# Side-chain swaps in an antibody against a DUF2283 protein

The target is a DUF2283 domain-containing protein from the archaeal order Methanomassiliicoccales, and the sequence used may be one domain of it. The site spans a helix rich in charged residues and a neighbouring acidic segment with a phenylalanine and a proline.

Target sequence: MDIVEGIVKKRLEALRSRGDGSSYEDDHMETECGTRGLIRITDRQGEVVGLEFIEPEDLWFDPDAVEEYAETLEDGISVTVIVPDEERLRAEATLREEVGREVKVLSYSEIGKLS

The binder is an antibody Fv, starting from: VH: DVQLQESGPSLVKPSQTLSLTCSVTGDSIKLYLLSWIRKFPGNRLEYMGYVVDDGGTYYNPSLKSRISITRDTSKNQYYLDLNSVTTEDTATYYCANNLFDYWGQGTLVTVSA VL: DIVLTQSPATLSVTPGNSVSLSCRASQSRSIPLHWYQQKSHESPRLLIKYVSRLESGIPSRFSGSGSGTDFTLSINSVETEDFGMYFCQQNRGNWVTFGGGTKLEIK

Folding the sequences together gives this model.
């Protein structure tokens, strides 16, 4: 099992434990750095309210990924970026500088956090 | 935009602590991580470490027992302390932002008896 | 950890000629590589980010290329203002690595 796929599955379990009526769909994309994971969060009314990006090592640093986070936030959709533990501090600093304070950053070991 | 400037003594004696300040002006609300880098005689660059907004740090393992990087949010200042210096610590010291697109002008520190 | 090896250590060139500077990474990763210029008594200046993206205000005679472990900075028609040190840089997680540098000097 790819590391990112495992993280996506565990993150889905945590999110689904909320019992809030939201639906959660996962997706993935293969890259040279490994698998990139996505979780789409849809509310009871059918509106996409959040995207969670599970990034392999270094991919959150890609300018195209950074632009995607910014565009998602501009559409009123919440963004959480989940990165390897050793990248957590630098990723948070970088994304706050490039995207803004609204982006949330978690490490792989933090995927149990729901808020 | 962010502007960075290093300050501190230009001469430090062996065994003492080298202490430098990086002063930040401009749009400092966007500076979430500040790095220290030094350039030795002979033009070799060495990454020393960083501090982030909430005080989290990373230090180059080769310096970890001697280095401290801190910040004072009220003054928009960042500090480098390097303990127990030797002549091998003679270098030009720079602060830089996370992406290394903004650098201070550098300050030469000579360690000599 | 990534080690960046730059070659040659010194490159002598007559203004008007073109040059290529090499940076080789010890690991084959799709990790962004950046190039910096440092002239005497100046701070490093970012030239190229993300392998090939020219920074604003940098002359178009500079270009970058490469992938995997092998990266190149090219300067077409070197001008006298281009002489100085050139460094490549990568980071992985918390670790930041600079290459040993190439000195570009007048022949």
């Amino acid at each position: 099992m790819d590391i990112v796929e495992g993280i996506v599955k565990k993150r889905l379990e945590a999110l689904r434990s909320r019992g809030d009526g939201s639906s959660y769909e996962d997706d993935h994309m293969e890259t040279e750095c490994g698998t990139r994971g996505l979780i789409r969060i849809t509310d009871r009314q059918g509106e996409v309210v959040g995207l969670e990006f599970i990034e392999p090592e270094d991919l959150w640093f890609d300018p195209d990924a950074v632009e995607e986070y910014a565009e998602t936030l501009e559409d009123g959709i919440s963004v959480t970026v989940i990165v390897p533990d050793e990248e957590r501090l630098r990723a948070e600093a970088t994304l706050r500088e490039e995207v803004g304070r609204e982006v949330k950053v978690l490490s792989y070991s933090e995927i149990g956090k729901l808020s | 935009d962010v502007q960075l400037q290093e300050s501190g003594p230009s001469l430090v004696k062996p065994s003492q602590t080298l202490s430098l300040t990086c002063s930040v002006t401009g749009d400092s609300i966007k500076l979430y991580l500040l790095s220290w880098i030094r350039k030795f005689p002979g033009n070799r660059l060495e990454y020393m470490g960083y501090v982030v907004d909430d005080g989290g740090t990373y230090y180059n393992p080769s310096l970890k027992s001697r280095i401290s990087i801190t910040r004072d949010t009220s003054k928009n200042q960042y500090y480098l302390d390097l303990n127990s210096v030797t002549t091998e610590d003679t270098a030009t010291y720079y602060c830089a932002n996370n992406l290394f697109d903004y650098w201070g002008q550098g300050t030469l520190v000579t360690v000599s008896a | 950890d990534i080690v960046l090896t730059q070659s040659p250590a010194t490159l002598s060139v007559t203004p008007g000629n073109s040059v290529s500077l090499s940076c080789r990474a010890s690991q084959s990763r799709s990790i962004p590589l950046h190039w910096y210029q440092q002239k005497s008594h100046e701070s490093p200046r970012l030239l190229i980010k993300y392998v090939s993206r020219l920074e604003s205000g940098i002359p178009s005679r500079f270009s970058g290329s490469g992938s995997g472990t092998d990266f190149t900075l090219s300067i077409n028609s070197v001008e006298t203002e281009d002489f100085g040190m050139y460094f490549c840089q990568q980071n992985r997680g918390n670790w930041v690595t600079f290459g040993g540098g190439t000195k570009l000097e007048i022949k």

All structures and effects here are computed predictions, and none has been confirmed by experiment. Numbering runs sequentially along each chain, without an antibody numbering scheme. Binder residues carry VH or VL; unprefixed residues belong to the target.

Initially, VH lies along the helix from Leu89 to Glu98, while VL mainly covers Glu57, Asp58, Phe61 and Pro63. Each round modifies the current lead and is compared with it.

## Round 1: VH Leu33Phe

VH Leu33Phe ranks far worse. The CDR-H1 leucine packs against Ala93, whereas the variant has no reliably predicted pose. Alanine's small side chain lets a partner come close to the helix, probably leaving too little room for a rigid ring. The leucine stays.

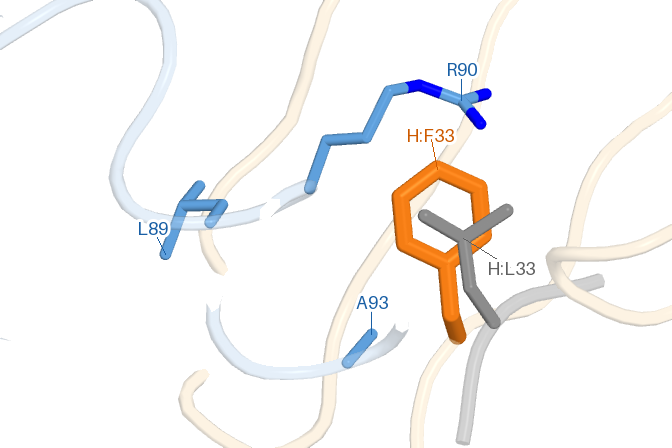
VH Leu33Phe near target Leu89, Arg90 and Ala93, with the old side chain gray, the new one orange and target residues blue. These views use one predicted model apiece and draw its polar contacts as dashes; the text goes by what most predictions agree on, which may be fewer bonds.

## Round 2: VH Tyr32Asp/Leu99Arg

VH Tyr32Asp/Leu99Arg is predicted to boost binding and becomes the current lead. In CDR-H3, simple packing against Glu98 gives way to a salt bridge from VH Arg99. VH Asp32 keeps the tyrosine's contacts with Ala93, Arg96 and Glu97 and pairs with Arg101, though it sits near the like-charged Glu97. VH Asp53 also reaches Arg101. Charge pairing plausibly helps, but neither swap can be credited alone.

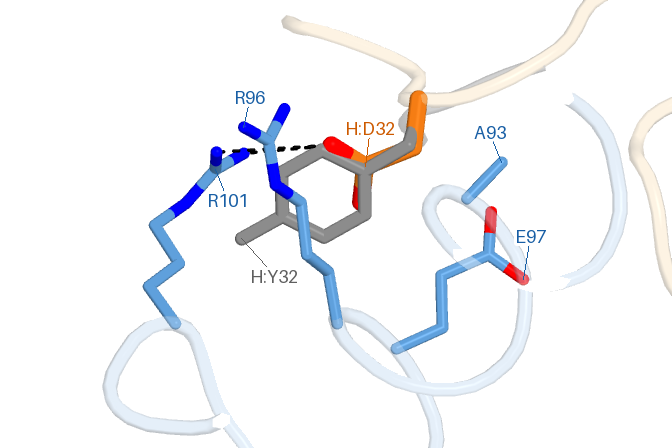
VH Tyr32Asp beside target Ala93, Arg96, Glu97 and Arg101.

## Round 3: VH Asp32Tyr and VL Asn91Asp

VH Asp32Tyr with VL Asn91Asp leaves predicted binding about the same. Restoring tyrosine removes both salt bridges to Arg101, along with the close acid pair at Glu97. In CDR-L3, VL residue 91 trades packing on Phe61 for a salt bridge to Arg90. Gains and losses may cancel, and neither swap is kept.

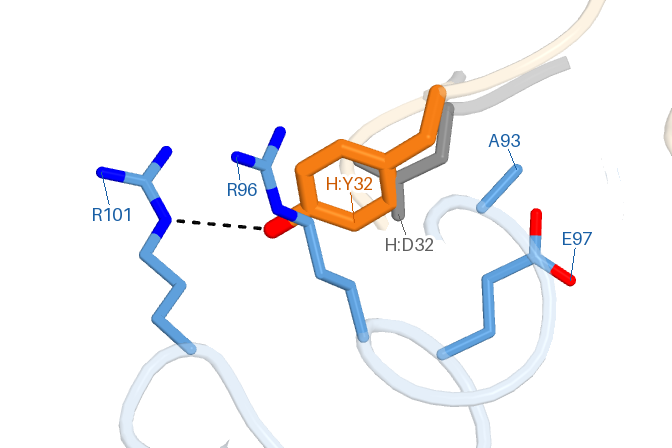
VH Asp32Tyr with target Ala93, Arg96, Glu97 and Arg101.

## Round 4: VL Pro32Leu

Predicted binding is weaker with VL Pro32Leu. Both residues pack against Phe61 from CDR-L1, so the contacts do not explain the drop. The proline remains in the current lead.

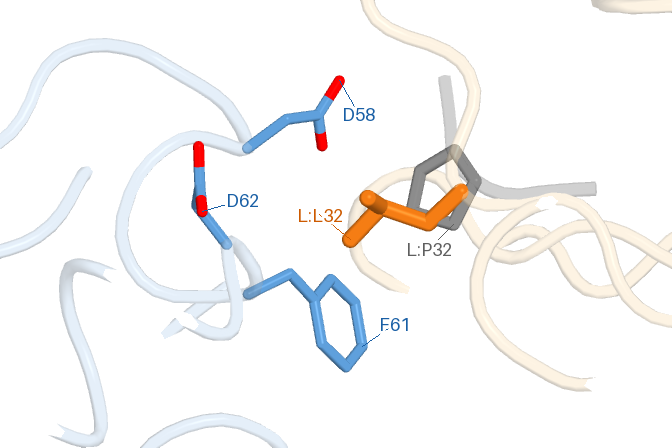
VL Pro32Leu near target Asp58, Phe61 and Asp62.

## Round 5: VH Asn98Asp/Arg99Leu and VL Arg92Lys

The predicted effect of VH Asn98Asp/Arg99Leu with VL Arg92Lys is strongly negative, and no dependable pose emerges. In the current lead, VH Asn98 hydrogen-bonds to Thr94 and Glu97, VH Arg99 pairs with Glu98, and VL Arg92 pairs with Glu57. Replacing an amide and a positive charge with an acid and a leucine could be costly beside two glutamates, although no single cause is isolated. All three swaps are dropped.

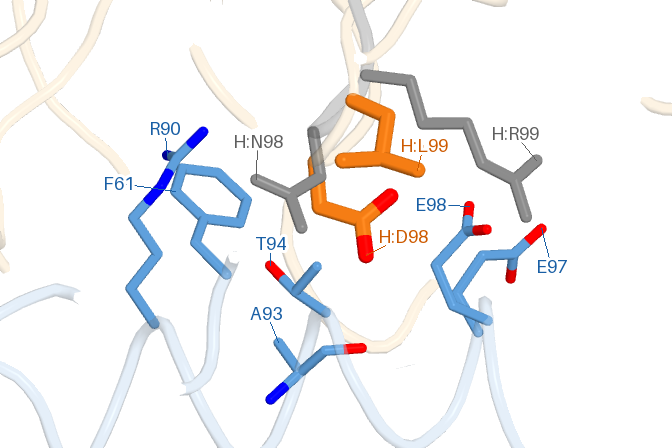
VH Asn98Asp/Arg99Leu amid target Phe61, Arg90, Thr94, Glu97 and Glu98.

## Round 6: VH Asn98Lys and VL Arg29His

VH Asn98Lys with VL Arg29His also ranks far worse and is discarded, its placement uncertain. VL Arg29 only grazes Glu57 in the current lead, so suspicion falls on the hydrogen-bonding VH Asn98. Variants with either charge there have fared badly, suggesting a need for a compact neutral amide, though both carry other swaps.

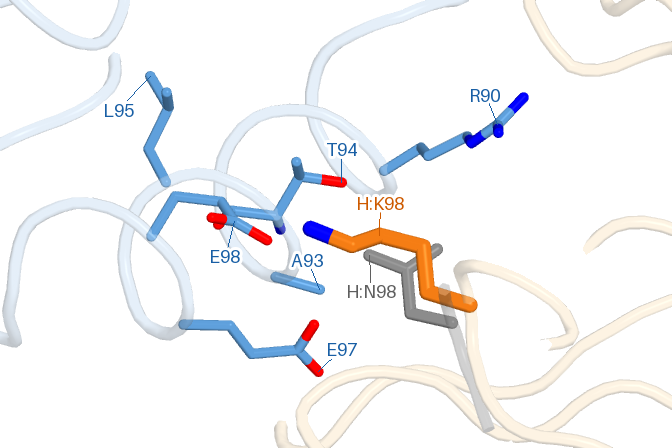
VH Asn98Lys, laid onto the earlier design's pose, near target Arg90, Thr94, Glu97 and Glu98.

## Round 7: VL Tyr50Phe/Gly93Met

VL Tyr50Phe/Gly93Met is predicted to bind more weakly. In CDR-L2, VL Tyr50 packs on Pro63 and hydrogen-bonds to the Phe61 backbone; phenylalanine lacks the hydroxyl and rests against Asp62. VL Met93 adds bulk against Glu57 and Glu86, and the backbone hydrogen bond at this position moves from Asp58 to Glu57. A greasy side chain between acids may fit poorly, but the swaps are not separated. Neither is retained.

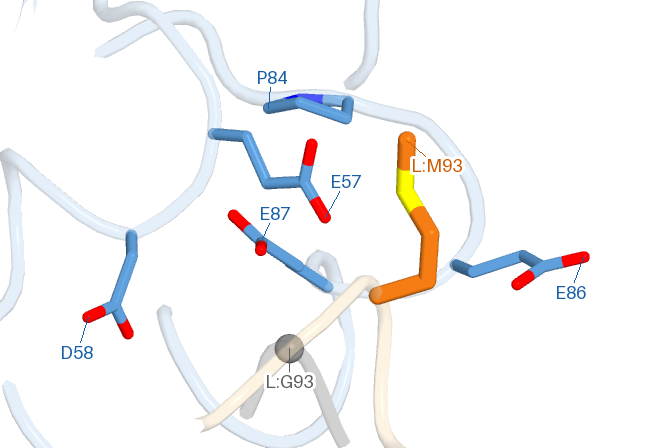
VL Gly93Met among target Glu57, Asp58, Glu86 and Glu87.

## Round 8: VH Tyr50Leu and VL Tyr50Leu/Asn94Trp

VH Tyr50Leu with VL Tyr50Leu/Asn94Trp is predicted to diminish binding sharply. In CDR-H2, VH Tyr50 packs against Leu89 and Arg90, which leucine scarcely reaches. VL Leu50 keeps the Pro63 contact but loses the hydrogen bond to Phe61, and VL Trp94 turns a glancing contact with Glu86 into packing. Losing two broad aromatic faces may outweigh that addition. The current lead stands.

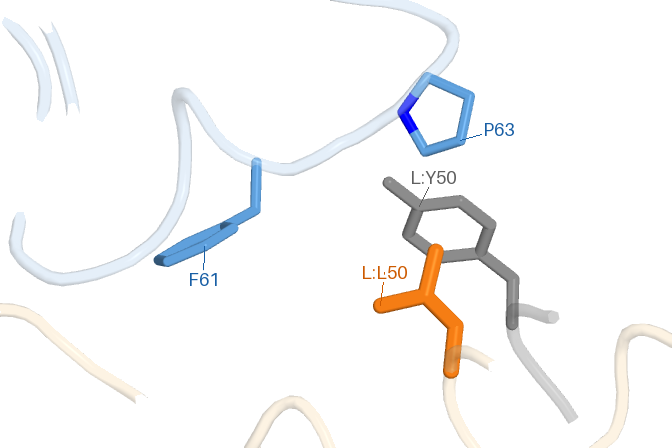
VL Tyr50Leu next to target Phe61 and Pro63.

## Round 9: VH Leu31Ile

VH Leu31Ile makes no appreciable difference to the ranking and is not adopted. Neither isomer has a lasting contact with the target, so moving the branch point in this CDR-H1 side chain probably matters little.

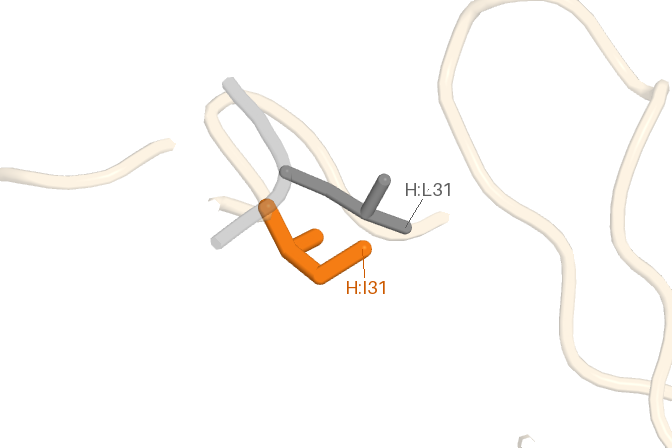
VH Leu31Ile, with no target residue close enough to be drawn.

## Round 10: VH Gly56Pro and VL Ser30Leu

With VH Gly56Pro and VL Ser30Leu, predicted binding is much weaker and the pose becomes unreliable. The original residues only brush Leu89 and Cys33, respectively. Proline could distort CDR-H2 by restricting a flexible backbone, or leucine could crowd CDR-L1. Both swaps are set aside.

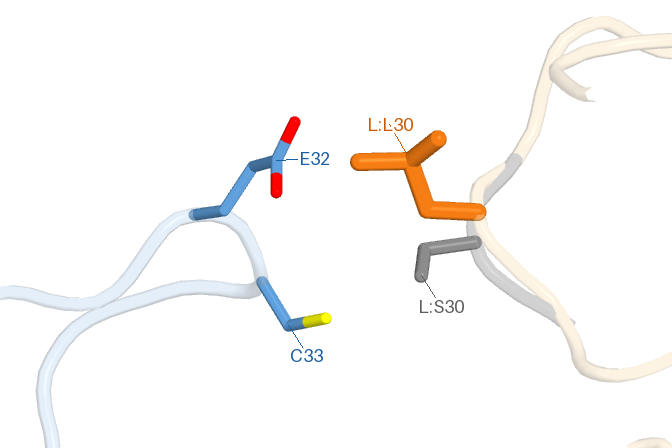
VL Ser30Leu, laid onto the earlier design's pose, beside target Glu32 and Cys33.

## Round 11: VL Ile31Lys

VL Ile31Lys ranks better and becomes the current lead. The isoleucine has no persistent target contact, while lysine packs against Glu32 and Cys33 and forms a salt bridge with Glu32. Its length and charge seem well suited to this acidic loop, and here the gain belongs to a single swap.

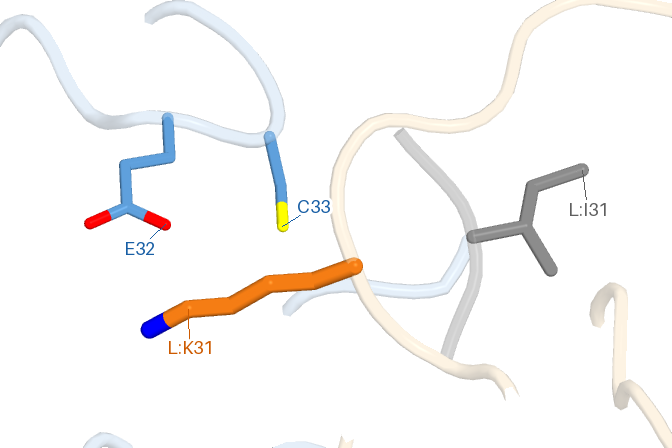
VL Ile31Lys at target Glu32 and Cys33, with the old binder laid onto the new pose.

## Round 12: VH Leu31Ile/Val52Ile and VL Tyr50Phe

The predicted effect of VH Leu31Ile/Val52Ile with VL Tyr50Phe is negative. VH residue 31 still skims Glu97, and VH residue 52 still packs on Leu89 and Ala93. VL Phe50 extends its packing from Pro63 to Phe61 and Asp62, but VH Tyr50 loses its packing on Arg90. The extra bulk of VH Ile52 might disturb that tyrosine. None of the swaps is kept.

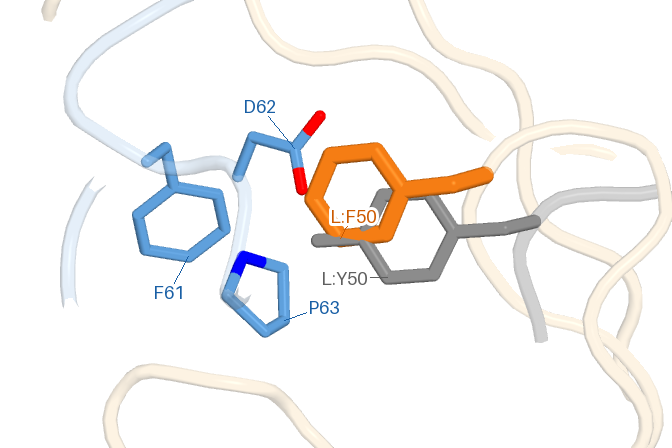
VL Tyr50Phe against target Phe61, Asp62 and Pro63.

## Round 13: VH Arg99Leu and VL Asn91Asp

VH Arg99Leu with VL Asn91Asp ranks worse and is dropped. VH Arg99 pairs with Glu98, packs on Phe61 and hydrogen-bonds to its backbone, whereas leucine hardly reaches Glu97 and Glu98. VL Asp91 gains a salt bridge to Arg90, and VH Asp32 and VH Asp53 gain bridges to Arg96, without compensating. Since VL Asn91Asp also appears in the neutral round 3, the lost arginine is the likelier cause.

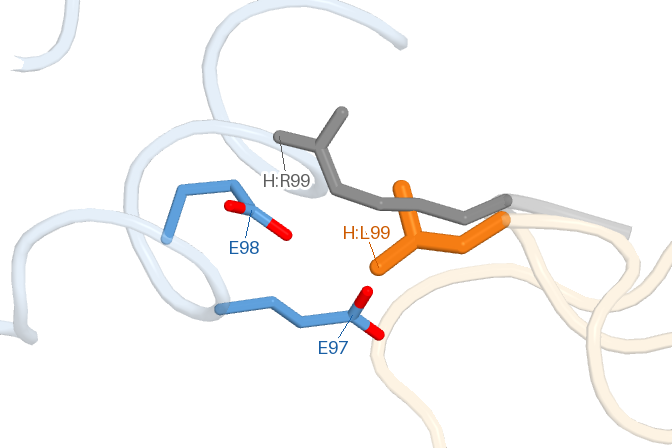
VH Arg99Leu near target Glu97 and Glu98, with the old binder laid onto the new pose.

## Round 14: VL Ser30Phe

VL Ser30Phe is predicted to diminish binding. The serine hydrogen-bonds to the Glu32 backbone; the ring instead packs against Asp58 and Phe61. Across the interface, VH Asp32 loses its hydrogen bonds to Glu97 and VH Val52 leaves Ala93, suggesting that the bulk shifts the whole Fv. The serine stays.

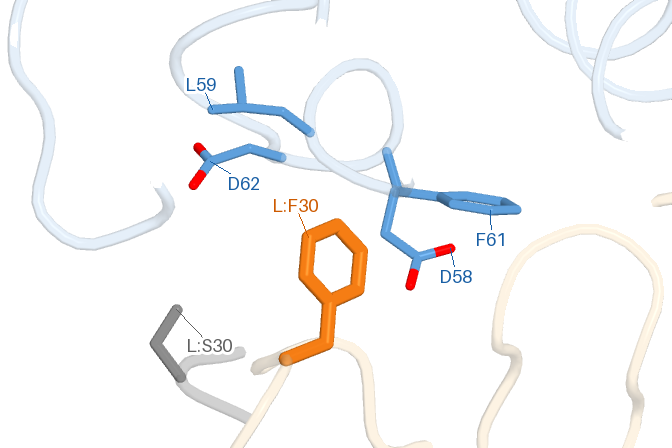
VL Ser30Phe near target Asp58, Phe61 and Asp62, with the old binder laid onto the new pose.

## Round 15: VL Ser30Asn/Tyr50Met

Predicted binding is weaker for VL Ser30Asn/Tyr50Met. Asparagine gives up the serine's hydrogen bond and makes only marginal contact with Cys33. Methionine packs on Asp62 and Pro63 but offers no flat ring. The result fits a preference for a small VL residue 30, an aromatic VL residue 50, or both. The current lead is unchanged.

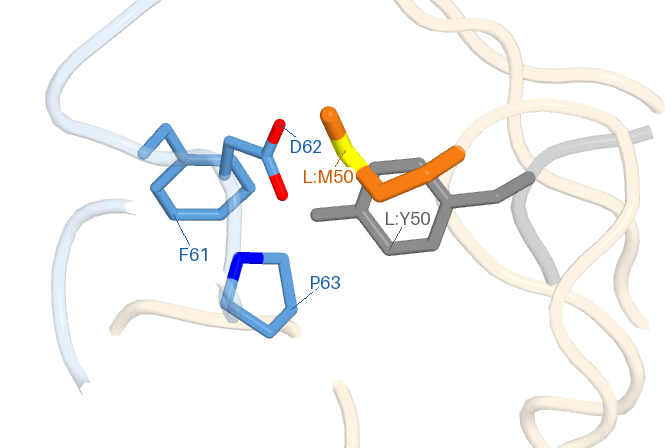
VL Tyr50Met beside target Phe61, Asp62 and Pro63.

## Round 16: VL Lys31Gly/Pro32Asn/Tyr50Phe

VL Lys31Gly/Pro32Asn/Tyr50Phe is predicted to bind more tightly and is carried forward. Glycine surrenders the Glu32 salt bridge, and VL Asn32 lightly touches Asp58 and Phe61, where the proline had no stable contact in the preceding lead. VL Phe50 spreads across Phe61, Asp62 and Pro63. VH Arg99 also gains packing on Pro63, and VL Ser30 on Cys33. A more flexible CDR-L1 may let these surfaces settle together. VL Tyr50Phe also occurs in two variants that rank worse, so it cannot take the credit alone.

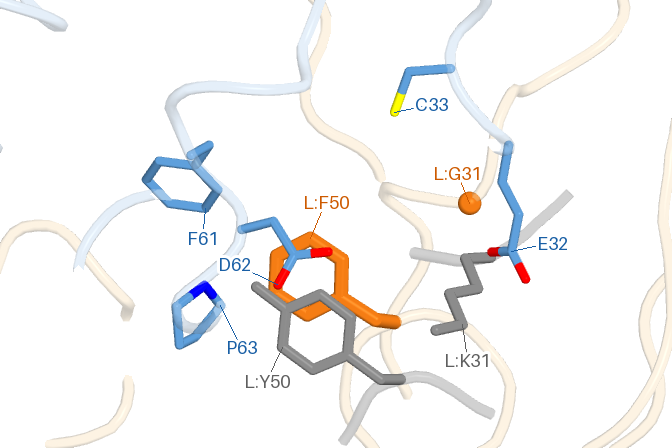
VL Lys31Gly/Tyr50Phe with target Glu32, Cys33, Phe61, Asp62 and Pro63.

## The resulting design

The round 16 design is the best overall, ranking far better than the start with a confidently predicted interface. Its net swaps are VH Tyr32Asp/Leu99Arg and VL Ile31Gly/Pro32Asn/Tyr50Phe.

Final sequences: VH: DVQLQESGPSLVKPSQTLSLTCSVTGDSIKLDLLSWIRKFPGNRLEYMGYVVDDGGTYYNPSLKSRISITRDTSKNQYYLDLNSVTTEDTATYYCANNRFDYWGQGTLVTVSA VL: DIVLTQSPATLSVTPGNSVSLSCRASQSRSGNLHWYQQKSHESPRLLIKFVSRLESGIPSRFSGSGSGTDFTLSINSVETEDFGMYFCQQNRGNWVTFGGGTKLEIK

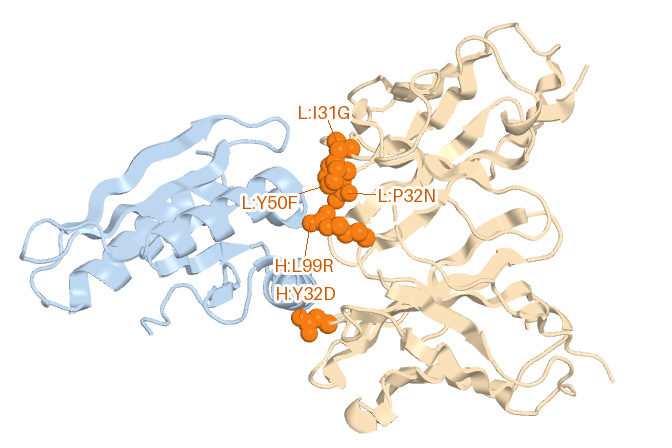
The whole final complex, with the target pale blue, the binder pale orange and side chains that differ from the start as orange spheres.

## What this target wants from a binder

Along the helix, the predictions favor close packing on Leu89, Arg90 and Ala93 by VH Leu33, the aromatic VH Tyr50 and the compact VH Val52. They favor a neutral amide at VH 98, hydrogen-bonding to Arg90 and Thr94, and arginine at VH 99, linking Glu98 to Phe61 and Pro63. VH 32 appears to accept aspartate or tyrosine.

On the acidic side, the preferred design lays an aromatic VL 50 over Phe61 to Pro63, with VL Arg29, VL Arg53 and VL Arg92 meeting Asp58, Asp62/Asp64 and Glu57, respectively. A small serine suits VL 30. Lysine at VL 31 improves on isoleucine, yet is dispensable when glycine arrives with VL Asn32 and VL Phe50.

The predictions argue against phenylalanine at VH 33 or VL 30 and leucine at VL 32. On less certain evidence from combined swaps, they also disfavor charge at VH 98, loss of VH Arg99, loss of either ring at position 50, proline at VH 56 and bulk at VL 93.